The target is the acetoin transport repressor, a GntR family protein from Lactiplantibacillus (possibly just one domain): MPFATNGAPYYEQLVMQIKQQIVQEVLRPGDQLPSIRAMASEMHLNPNTVSKAYQILEHQRAVYTVKGRGTFVSESSQIATDSNAVDDLQTRLQSLLTEAQFLGISAQQVQAWVTTAYQKGESRDEYPS

The starting binder is an antibody Fv: VH: QVQLVQSGAEVKKPGASVKVSCKASGYTFTDYYIHWVRQAPGQGLEWMGYIYANSGYIKYAQNFQDRVTMTRDTSISTAYMELSRLRSDDTAVYYCAREDVDVLKPGQMDYWGQGTTVTVSS VL: DIVMSQSPSSLSASVGDRVTITCKSSQSTSFFGGRHQLLAWYQQKPGKSPKLLIYWASNRASGVPDRFSGSGSGTDFTLTISSLQPEDFATYYCQQGQREFTFGQGTKLEIK

Folding the sequences together gives this model.
Amino acid sequence: MPFATNGAPYYEQLVMQIKQQIVQEVLRPGDQLPSIRAMASEMHLNPNTVSKAYQILEHQRAVYTVKGRGTFVSESSQIATDSNAVDDLQTRLQSLLTEAQFLGISAQQVQAWVTTAYQKGESRDEYPS
Amino acid sequence: QVQLVQSGAEVKKPGASVKVSCKASGYTFTDYYIHWVRQAPGQGLEWMGYIYANSGYIKYAQNFQDRVTMTRDTSISTAYMELSRLRSDDTAVYYCAREDVDVLKPGQMDYWGQGTTVTVSS
Amino acid sequence: DIVMSQSPSSLSASVGDRVTITCKSSQSTSFFGGRHQLLAWYQQKPGKSPKLLIYWASNRASGVPDRFSGSGSGTDFTLTISSLQPEDFATYYCQQGQREFTFGQGTKLEIK
């Protein structure tokens, strides 16, 4: 899926794509991510954008860097649960649900969205044309 | 030159176990997954699982999870697959194959062992 | 539980023919936003180990002749042999490489 030009900053979009691949187990613990230059070339991004995305992922312990070797997907047991991050996520979700009610979206519709999002092996990118 | 050399053919009785070895040479063993794939006579390829040679991280295919054990010894660049409680329908050729951990390199099974025939009969 | 379905299960053809084999995955194989498809093709001759032919749906492995080509994305993939040679009579398998690795049931290509 290409990056949206009128959406979130590109580094945030890249962070979410990598997290989605980890959640869906397409990226496995110990897998080696592309170098910053290779990823930038592959995704048509500025290297500074990729560098920022990798720094964010490393801060969140989703990946780790071994000097001279590269950047690797972390073991799932090493991803720390931060109670402040969980609280912040819940607050943002509550705001989105308020907007959904304002737009007339039913709870049943929201529940259907949740079911689809949590299904393993499915991707929003399955029709990349 | 990359090589995966497997242990020799085995004949087993139902209920026994078999342990197949796969010795790697010509590359850095700890940079690769080792997959195990079997093929019953006249049948297709069936994935059994993999082990990451560096950490020992394992993923088993659901159908084998209660009977298969995969290990490795990095000091001799060798992976092992043990299948327990053998049945006659476990008669197959068992292959090892490697996969690079680098997601921008050919990440599929690029080199295969020669196969190990396991025959389970009374 | 990703299911890989190949078609046909067997095929007879003559040297020089153009051959196509299809593979359908029950789930998308897209990786890195659709830049890569986690889909490979293997060739297996009788009594031999499988040999990697195509990776990421369309990339030829080292040493694979130009007559082999792969195409497709998402769930639908095709292996094409543009001009069949005597050494191409074999069984062909597609394989997806997400969470678990699964193979198609195989397509046996025989001489007519």
């Amino acid at each position: 899926m290409p990056f949206a030009t009128n959406g979130a900053p590109y580094y945030e979009q890249l962070v979410m794509q990598i997290k989605q691949q980890i959640v869906q187990e397409v990226l496995r613990p110990g897998d080696q991510l592309p170098s910053i230059r290779a990823m930038a070339s592959e995704m048509h991004l500025n290297p500074n954008t990729v560098s920022k995305a990798y720094q964010i992922l490393e801060h969140q312990r989703a990946v780790y860097t071994v000097k001279g070797r590269g950047t690797f997907v972390s073991e799932s047991s090493q991803i720390a649960t931060d109670s402040n991050a969980v609280d912040d996520l819940q607050t943002r979700l509550q705001s989105l649900l308020t907007e959904a009610q304002f737009l007339g979206i039913s709870a049943q519709q929201v529940q259907a969205w949740v079911t689809t999002a949590y299904q393993k092996g499915e991707s929003r990118d399955e029709y990349p044309s | 030159q990359v090589q995966l050399v497997q242990s020799g053919a085995e004949v087993k009785k139902p209920g026994a176990s078999v342990k197949v070895s796969c010795k790697a040479s010509g590359y850095t063993f700890t940079d690769y997954y080792i997959h195990w794939v079997r093929q019953a006579p006249g049948q297709g390829l069936e994935w059994m699982g993999y082990i990451y040679a560096n950490s020992g991280y394992i993923k088993y295919a659901q159908n084998f999870q209660d009977r298969v054990t995969m290990t490795r010894d990095t000091s001799i660049s060798t992976a092992y697959m043990e299948l327990s409680r053998l049945r006659s329908d476990d008669t197959a050729v068992y292959y090892c194959a490697r996969e690079d951990v680098d997601v921008l390199k050919p990440g599929q099974m690029d080199y295969w062992g020669q196969g190990t025939t396991v025959t389970v009969s009374s | 539980d990703i299911v890989m379905s190949q078609s046909p299960s067997s095929l007879s053809a003559s040297v020089g023919d153009r051959v196509t084999i299809t593979c359908k995955s029950s789930q998308s194989t897209s990786f890195f936003g659709g830049r890569h498809q986690l889909l490979a093709w293997y060739q297996q001759k009788p009594g031999k180990s499988p040999k990697l032919l195509i990776y990421w749906a369309s990339n030829r492995a080292s040493g694979v002749p130009d007559r082999f080509s792969g195409s497709g994305s998402g769930t639908d993939f095709t292996l094409t042999i543009s001009s069949l040679q005597p050494e191409d009579f074999a069984t062909y398998y597609c394989q997806q490489g997400q969470r678990e690795f699964t193979f198609g049931q195989g397509t046996k290509l025989e001489i007519k």

The site centers on the target's E25–P34 loop, which mixes nonpolar V26, L27 and L33 with charged E25, R28 and D31. Helical residues such as Q17, Q21, M39, E42 and M43 flank it. H: and L: mark the antibody's heavy and light chains, unprefixed residues are the target's, and numbering is sequential along each chain. All structures and binding effects here are computed, not measured.

Each mutant is compared with the reference, the best design so far. Initially that is the starting Fv, which the model cannot place reliably on the target.

## Mutant 1: L:Q27T

L:Q27T, in CDR-L1, leaves predicted binding about the same. Neither glutamine nor the shorter threonine gives a trustworthy pose, and the reference stays.

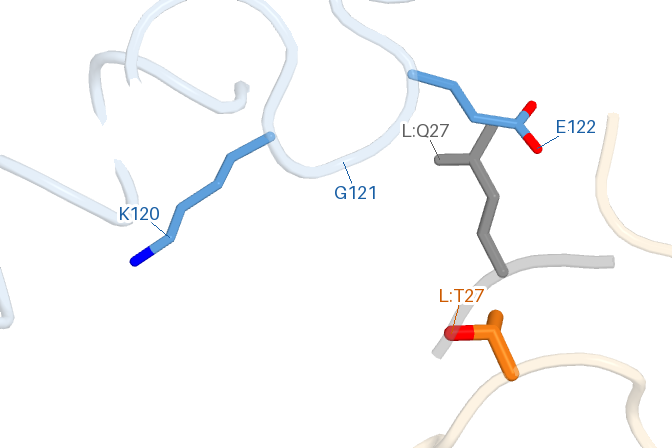
L:Q27T with target K120, G121 and E122, showing the old side chain in gray, the new in orange and the target in blue. Throughout, dashed lines are the polar contacts of just the one model drawn; only those that persist from model to model count as bonds in the text.

## Mutant 2: H:Y33Q

H:Y33Q is predicted to diminish binding. CDR-H1 loses an aromatic ring, but without a reliable pose for either version, contacts cannot explain the drop.

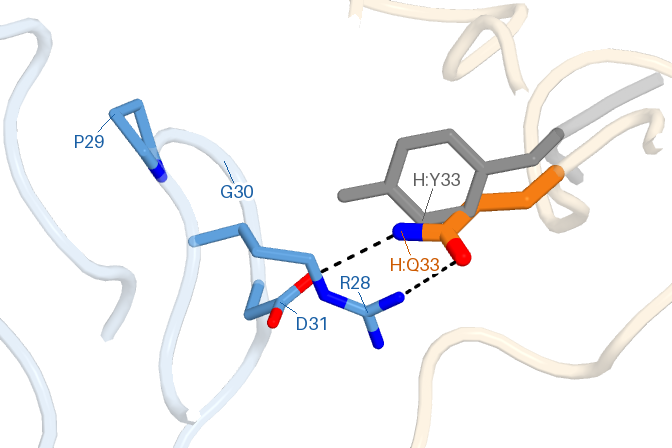
H:Y33Q with target R28, P29, G30 and D31.

## Mutant 3: H:E99W

With H:E99W, the Fv is less likely to bind, by the model. A bulky neutral ring replaces a negative charge in CDR-H3. Placement remains uncertain, so either size or charge could be responsible.

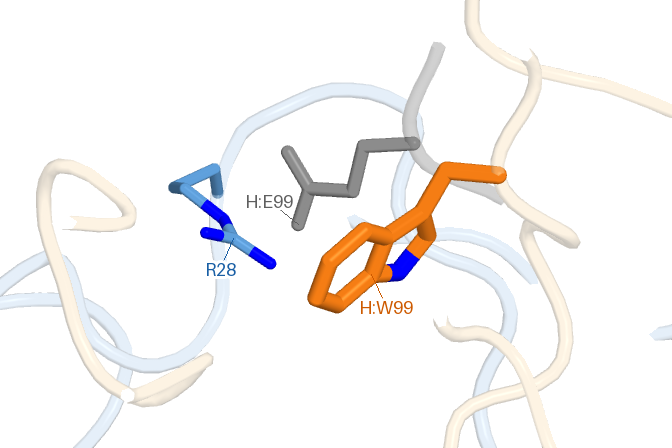
H:E99W with target R28.

## Mutant 4: H:K59N

H:K59N is expected to make little difference to affinity. Removing this CDR-H2 charge leaves the pose unresolved, and the lysine is retained.

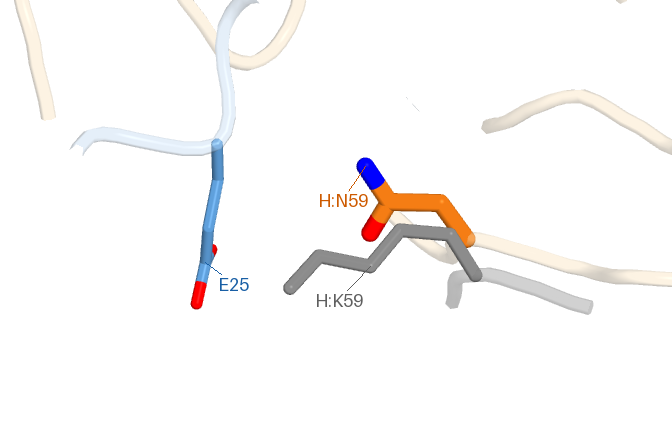
H:K59N with target E25.

## Mutant 5: L:F32L

L:F32L is predicted to boost binding greatly and becomes the reference. The Fv now has a well-defined pose, with this CDR-L1 leucine nestled against Q17, I18, Q21, M39 and M43. A compact, branched hydrophobe plausibly fits among these side chains better than a rigid ring, though there are no dependable phenylalanine contacts to compare.

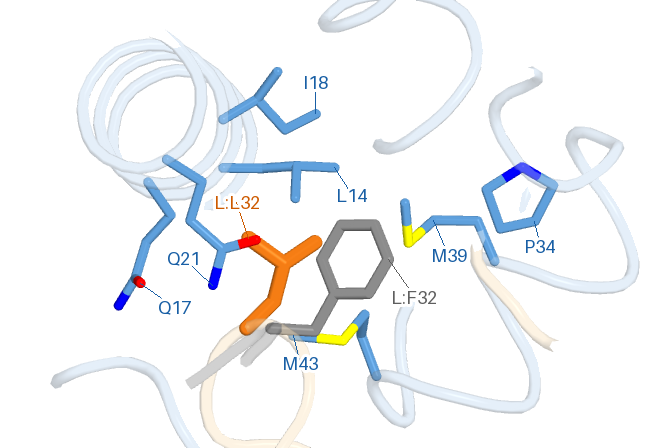
L:F32L with target residues including Q17, I18, Q21, M39 and M43.

## Mutant 6: L:G33M + L:R99K

L:G33M + L:R99K is expected to reduce affinity. In CDR-L1, glycine grazes P2, while methionine only brushes M1, Q17, Q21 and M43. In CDR-L3, arginine's packing against V26 gives way to a backbone hydrogen bond between lysine and Q24.

The pose shifts, and L:Q98 also bonds to Q24, but L:F31 loses M39 and L:L32 loses I18 and M43. That lost packing may be the cost, though the pair does not reveal which mutation causes it.

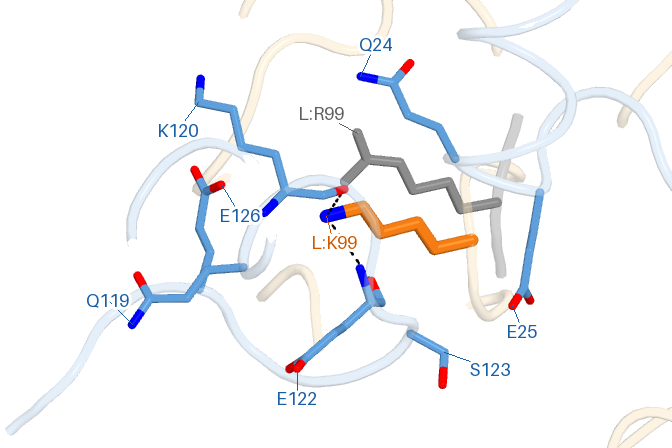
L:R99K with target residues including Q24 and E25.

## Mutant 7: L:L32H

L:L32H makes binding far less likely, by the model. Leucine's contacts with Q17, I18, Q21, M39 and M43 give way to an uncertain pose. Histidine, like phenylalanine, carries a flat ring, so shape probably matters here, and its polarity may add a burial penalty.

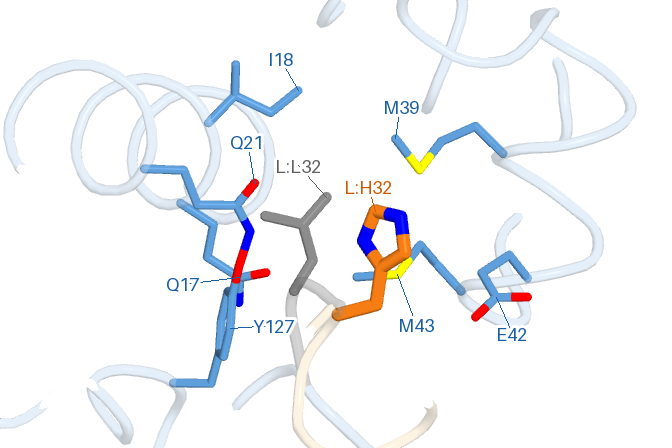
L:L32H with target residues including Q17, I18, Q21, M39 and M43.

## Mutant 8: H:V101I + L:R99K

H:V101I + L:R99K is expected to enhance affinity, and both mutations enter the reference. The CDR-H3 isoleucine keeps valine's backbone hydrogen bond with Q32, and lysine rests against V26 as arginine does. Elsewhere, H:Y33 stops packing against D31, and H:V103 against L27. These contacts do not explain the gain, and neither mutation can be credited alone.

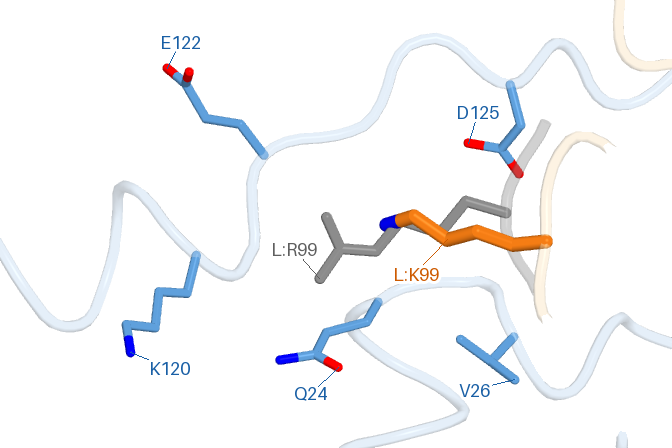
L:R99K with target residues including Q24 and V26.

## Mutant 9: L:G33M

L:G33M alone is predicted to diminish binding. Where glycine just grazes P2, methionine lies against M1, P2, F3, Q17 and M43 and makes a backbone hydrogen bond with M1.

The pose moves, however. L:F31 trades P34 and M39 for Q21 and V26, H:Y57 leaves R28, and H:V103 regains L27. The richer local contact apparently does not pay for accommodating the larger residue.

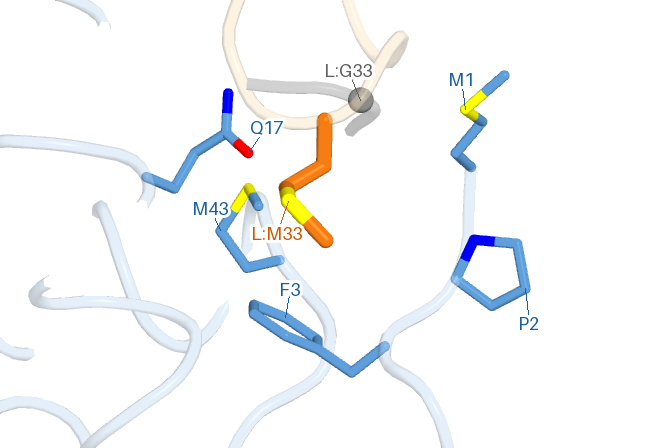
L:G33M with target M1, P2, F3, Q17 and M43.

## Mutant 10: H:Y33N + H:G56S

An Fv carrying H:Y33N + H:G56S is less likely to bind, by the model. The tyrosine hydrogen-bonds to R28 and D31 and lies against R28, whereas asparagine makes no lasting contact. In CDR-H2, serine adds hydrogen bonds to E75 where glycine has no stable partner.

In the shifted pose, H:Y50 bonds to R28, and H:Y52 meets G30 and bonds to D31. These gains may fail to replace the tyrosine, a reading consistent with H:Y33Q, but the two mutations are not separated.

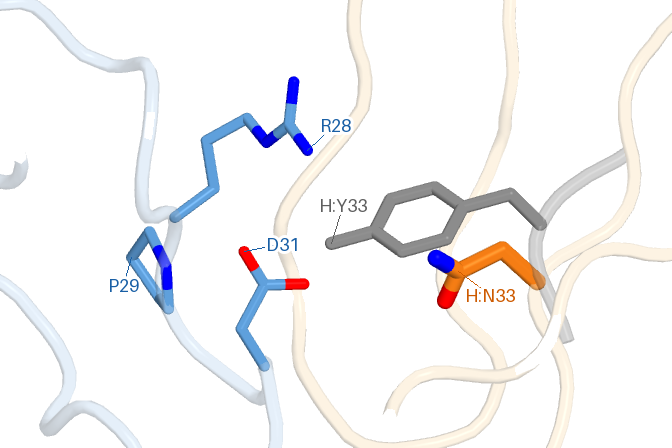
H:Y33N with target R28, P29 and D31.

## Mutant 11: H:I58T

Reduced affinity is expected from H:I58T. Neither residue at this CDR-H2 position steadily touches the target, yet neighboring H:Y57 loses R28 and L:F31 loses P34, while H:Y52 gains G30. The effect looks indirect: isoleucine may help support the loop.

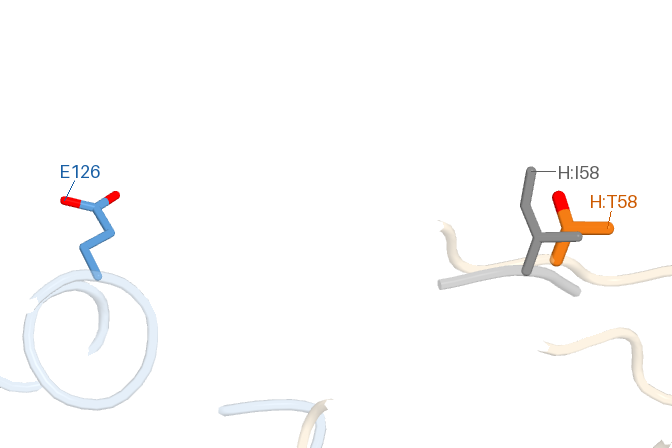
H:I58T with target E126.

## Mutant 12: H:I58T + L:G33F

H:I58T + L:G33F is predicted to diminish binding. The threonine still has no lasting contact, while phenylalanine replaces glycine's light touch on P2 with packing against M39 and M43. As the pose shifts, L:R35 gains contacts with E42 and H:Y52 with G30, but H:Y57 loses R28 and L:F31 loses P34 and M39. The new ring may compete with L:F31 for space.

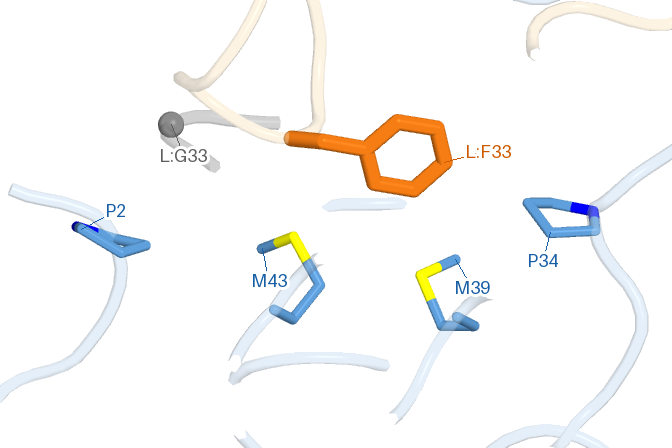
L:G33F with target P2, P34, M39 and M43.

## Mutant 13: H:I101T

By the model, H:I101T makes binding less likely. The backbone hydrogen bond with Q32 survives and H:V103 gains L27, so the contacts offer no clear cause. Valine, isoleucine and threonine all branch at the beta carbon, which suggests that threonine's polarity is the drawback.

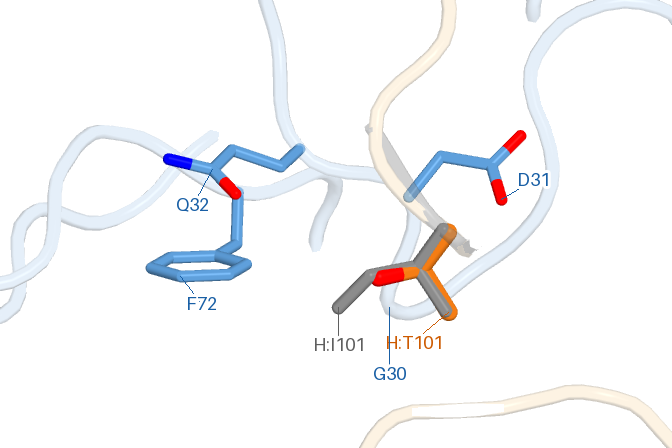
H:I101T with target G30, D31, Q32 and F72.

## Mutant 14: L:G33F

On its own, L:G33F is expected to reduce affinity. The ring reaches P2, L14, Q17 and M43, well beyond glycine's brush with P2. L:F31 moves from P34 and M39 to V26 and L27, H:Y57 loses R28, and H:Y52 gains G30. With both methionine and phenylalanine disfavored, this position probably benefits from glycine's small size or backbone freedom.

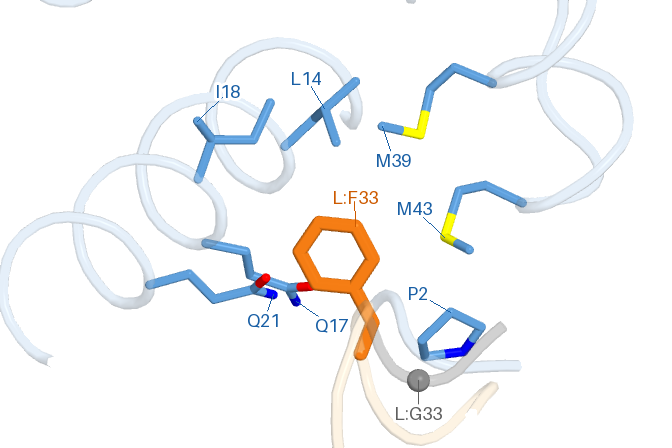
L:G33F with target residues including P2, L14, Q17 and M43.

## Mutant 15: L:H36K + L:Q98Y

The prediction for L:H36K + L:Q98Y is diminished binding. In CDR-L1, histidine's hydrogen bonds to E42 become a lysine salt bridge, with packing preserved. In CDR-L3, tyrosine keeps glutamine's V26 contact and adds a hydrogen bond to Q24. L:Q27 also gains D125, while L:F31 loses E42. The salt bridge may be a poor trade for the hydrogen bonds, but either mutation could be responsible.

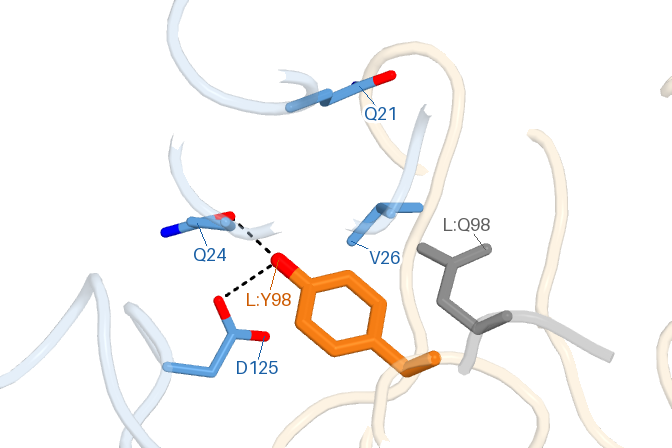
L:Q98Y with target Q21, Q24, V26 and D125.

## Mutant 16: L:F31Y + L:R35Q

L:F31Y + L:R35Q, both in CDR-L1, is expected to reduce affinity. Phenylalanine sits against P34, M39 and E42, whereas tyrosine settles on Q21, V26 and L27. Arginine's hydrogen bonds with the S41 backbone and E42 vanish, and glutamine only skims E42, M43 and H44.

H:V103 gains L27, Q32 and L33, but L:L32 loses Q17 and L:F101 loses R28. The weaker polar contact around E42 is a plausible cause, though neither mutation is tested alone.

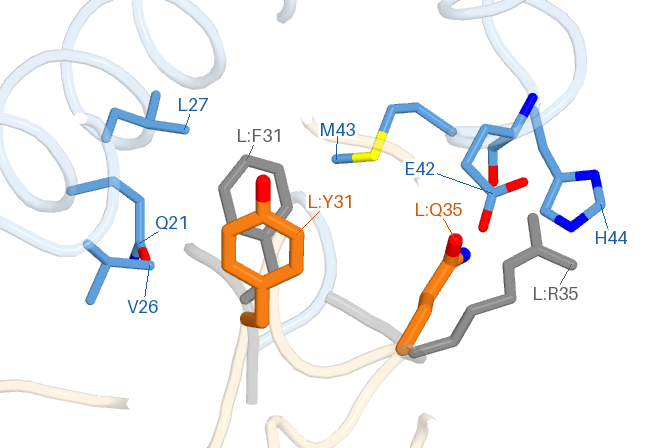
L:F31Y + L:R35Q with target Q21, V26, L27, E42, M43 and H44, the old binder overlaid on the new pose.

## Mutant 17: H:P106K

H:P106K is predicted to boost binding and is carried forward. The CDR-H3 proline has no lasting contact, but lysine lies along V26 and hydrogen-bonds to its backbone. Lysine offers a long aliphatic stem and hydrogen-bond donors that proline lacks, which apparently outweighs its proximity to positively charged R28.

The pose shifts: H:Y52 gains G30, and H:V103 exchanges D31 for L27 and Q32. L:F31 loses P34 and M39, so that loss alone is unlikely to explain the earlier setbacks.

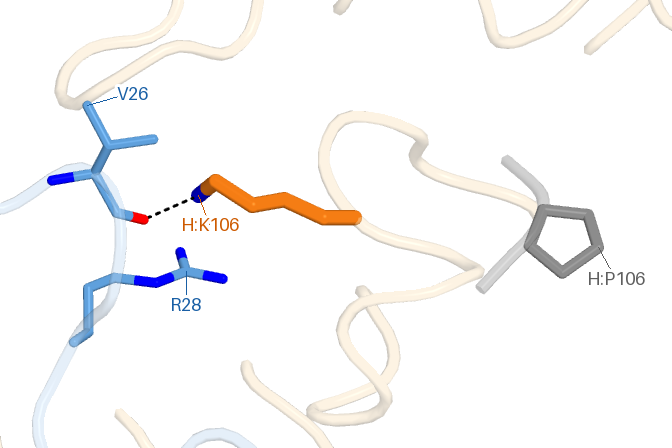
H:P106K with target V26 and R28, the old binder overlaid on the new pose.

## The final design and what the target wants

Mutant 17 is the best overall, combining L:F32L + H:V101I + L:R99K + H:P106K. By the model, it is far more likely to bind than the starting Fv, and its interface is predicted with confidence.

Its sequence is: VH: QVQLVQSGAEVKKPGASVKVSCKASGYTFTDYYIHWVRQAPGQGLEWMGYIYANSGYIKYAQNFQDRVTMTRDTSISTAYMELSRLRSDDTAVYYCAREDIDVLKKGQMDYWGQGTTVTVSS VL: DIVMSQSPSSLSASVGDRVTITCKSSQSTSFLGGRHQLLAWYQQKPGKSPKLLIYWASNRASGVPDRFSGSGSGTDFTLTISSLQPEDFATYYCQQGQKEFTFGQGTKLEIK

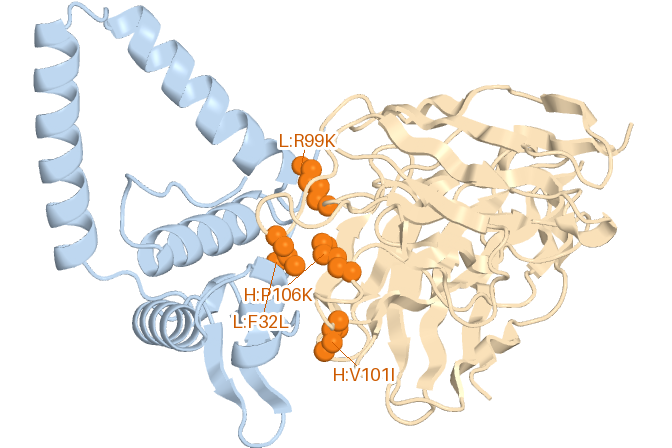
The final complex, with the target pale blue, the binder pale orange and side chains that differ from the start as orange spheres.

The predictions favor a heavy chain that surrounds R28 with aromatic and acidic groups: H:Y33, H:Y50 and H:Y57 lie against it, and H:E99 forms a salt bridge. They also favor nonpolar H:I101 and H:V103, whose backbones bond to Q32, and a lysine at H:106 that reaches V26. H:L104 covers P34 and E42. Salt bridges join H:D31 to R69 and H:K59 to E25, though their value in this pose is untested.

On the helical side, the model prefers leucine at L:32, the largest gain seen, although its final packing is limited to M43. Around it, L:F31 covers Q21, V26 and L27, L:G33 bonds to the M1 backbone, and polar L:R35 and L:H36 hydrogen-bond to H44 and E42, respectively.

The predictions argue against rings at L:32, bulk at L:33, tryptophan at H:99, amide side chains at H:33, and threonine at H:58 or H:101. They also caution against judging a mutation by its new contacts alone, since the rest of the interface often rearranges around it.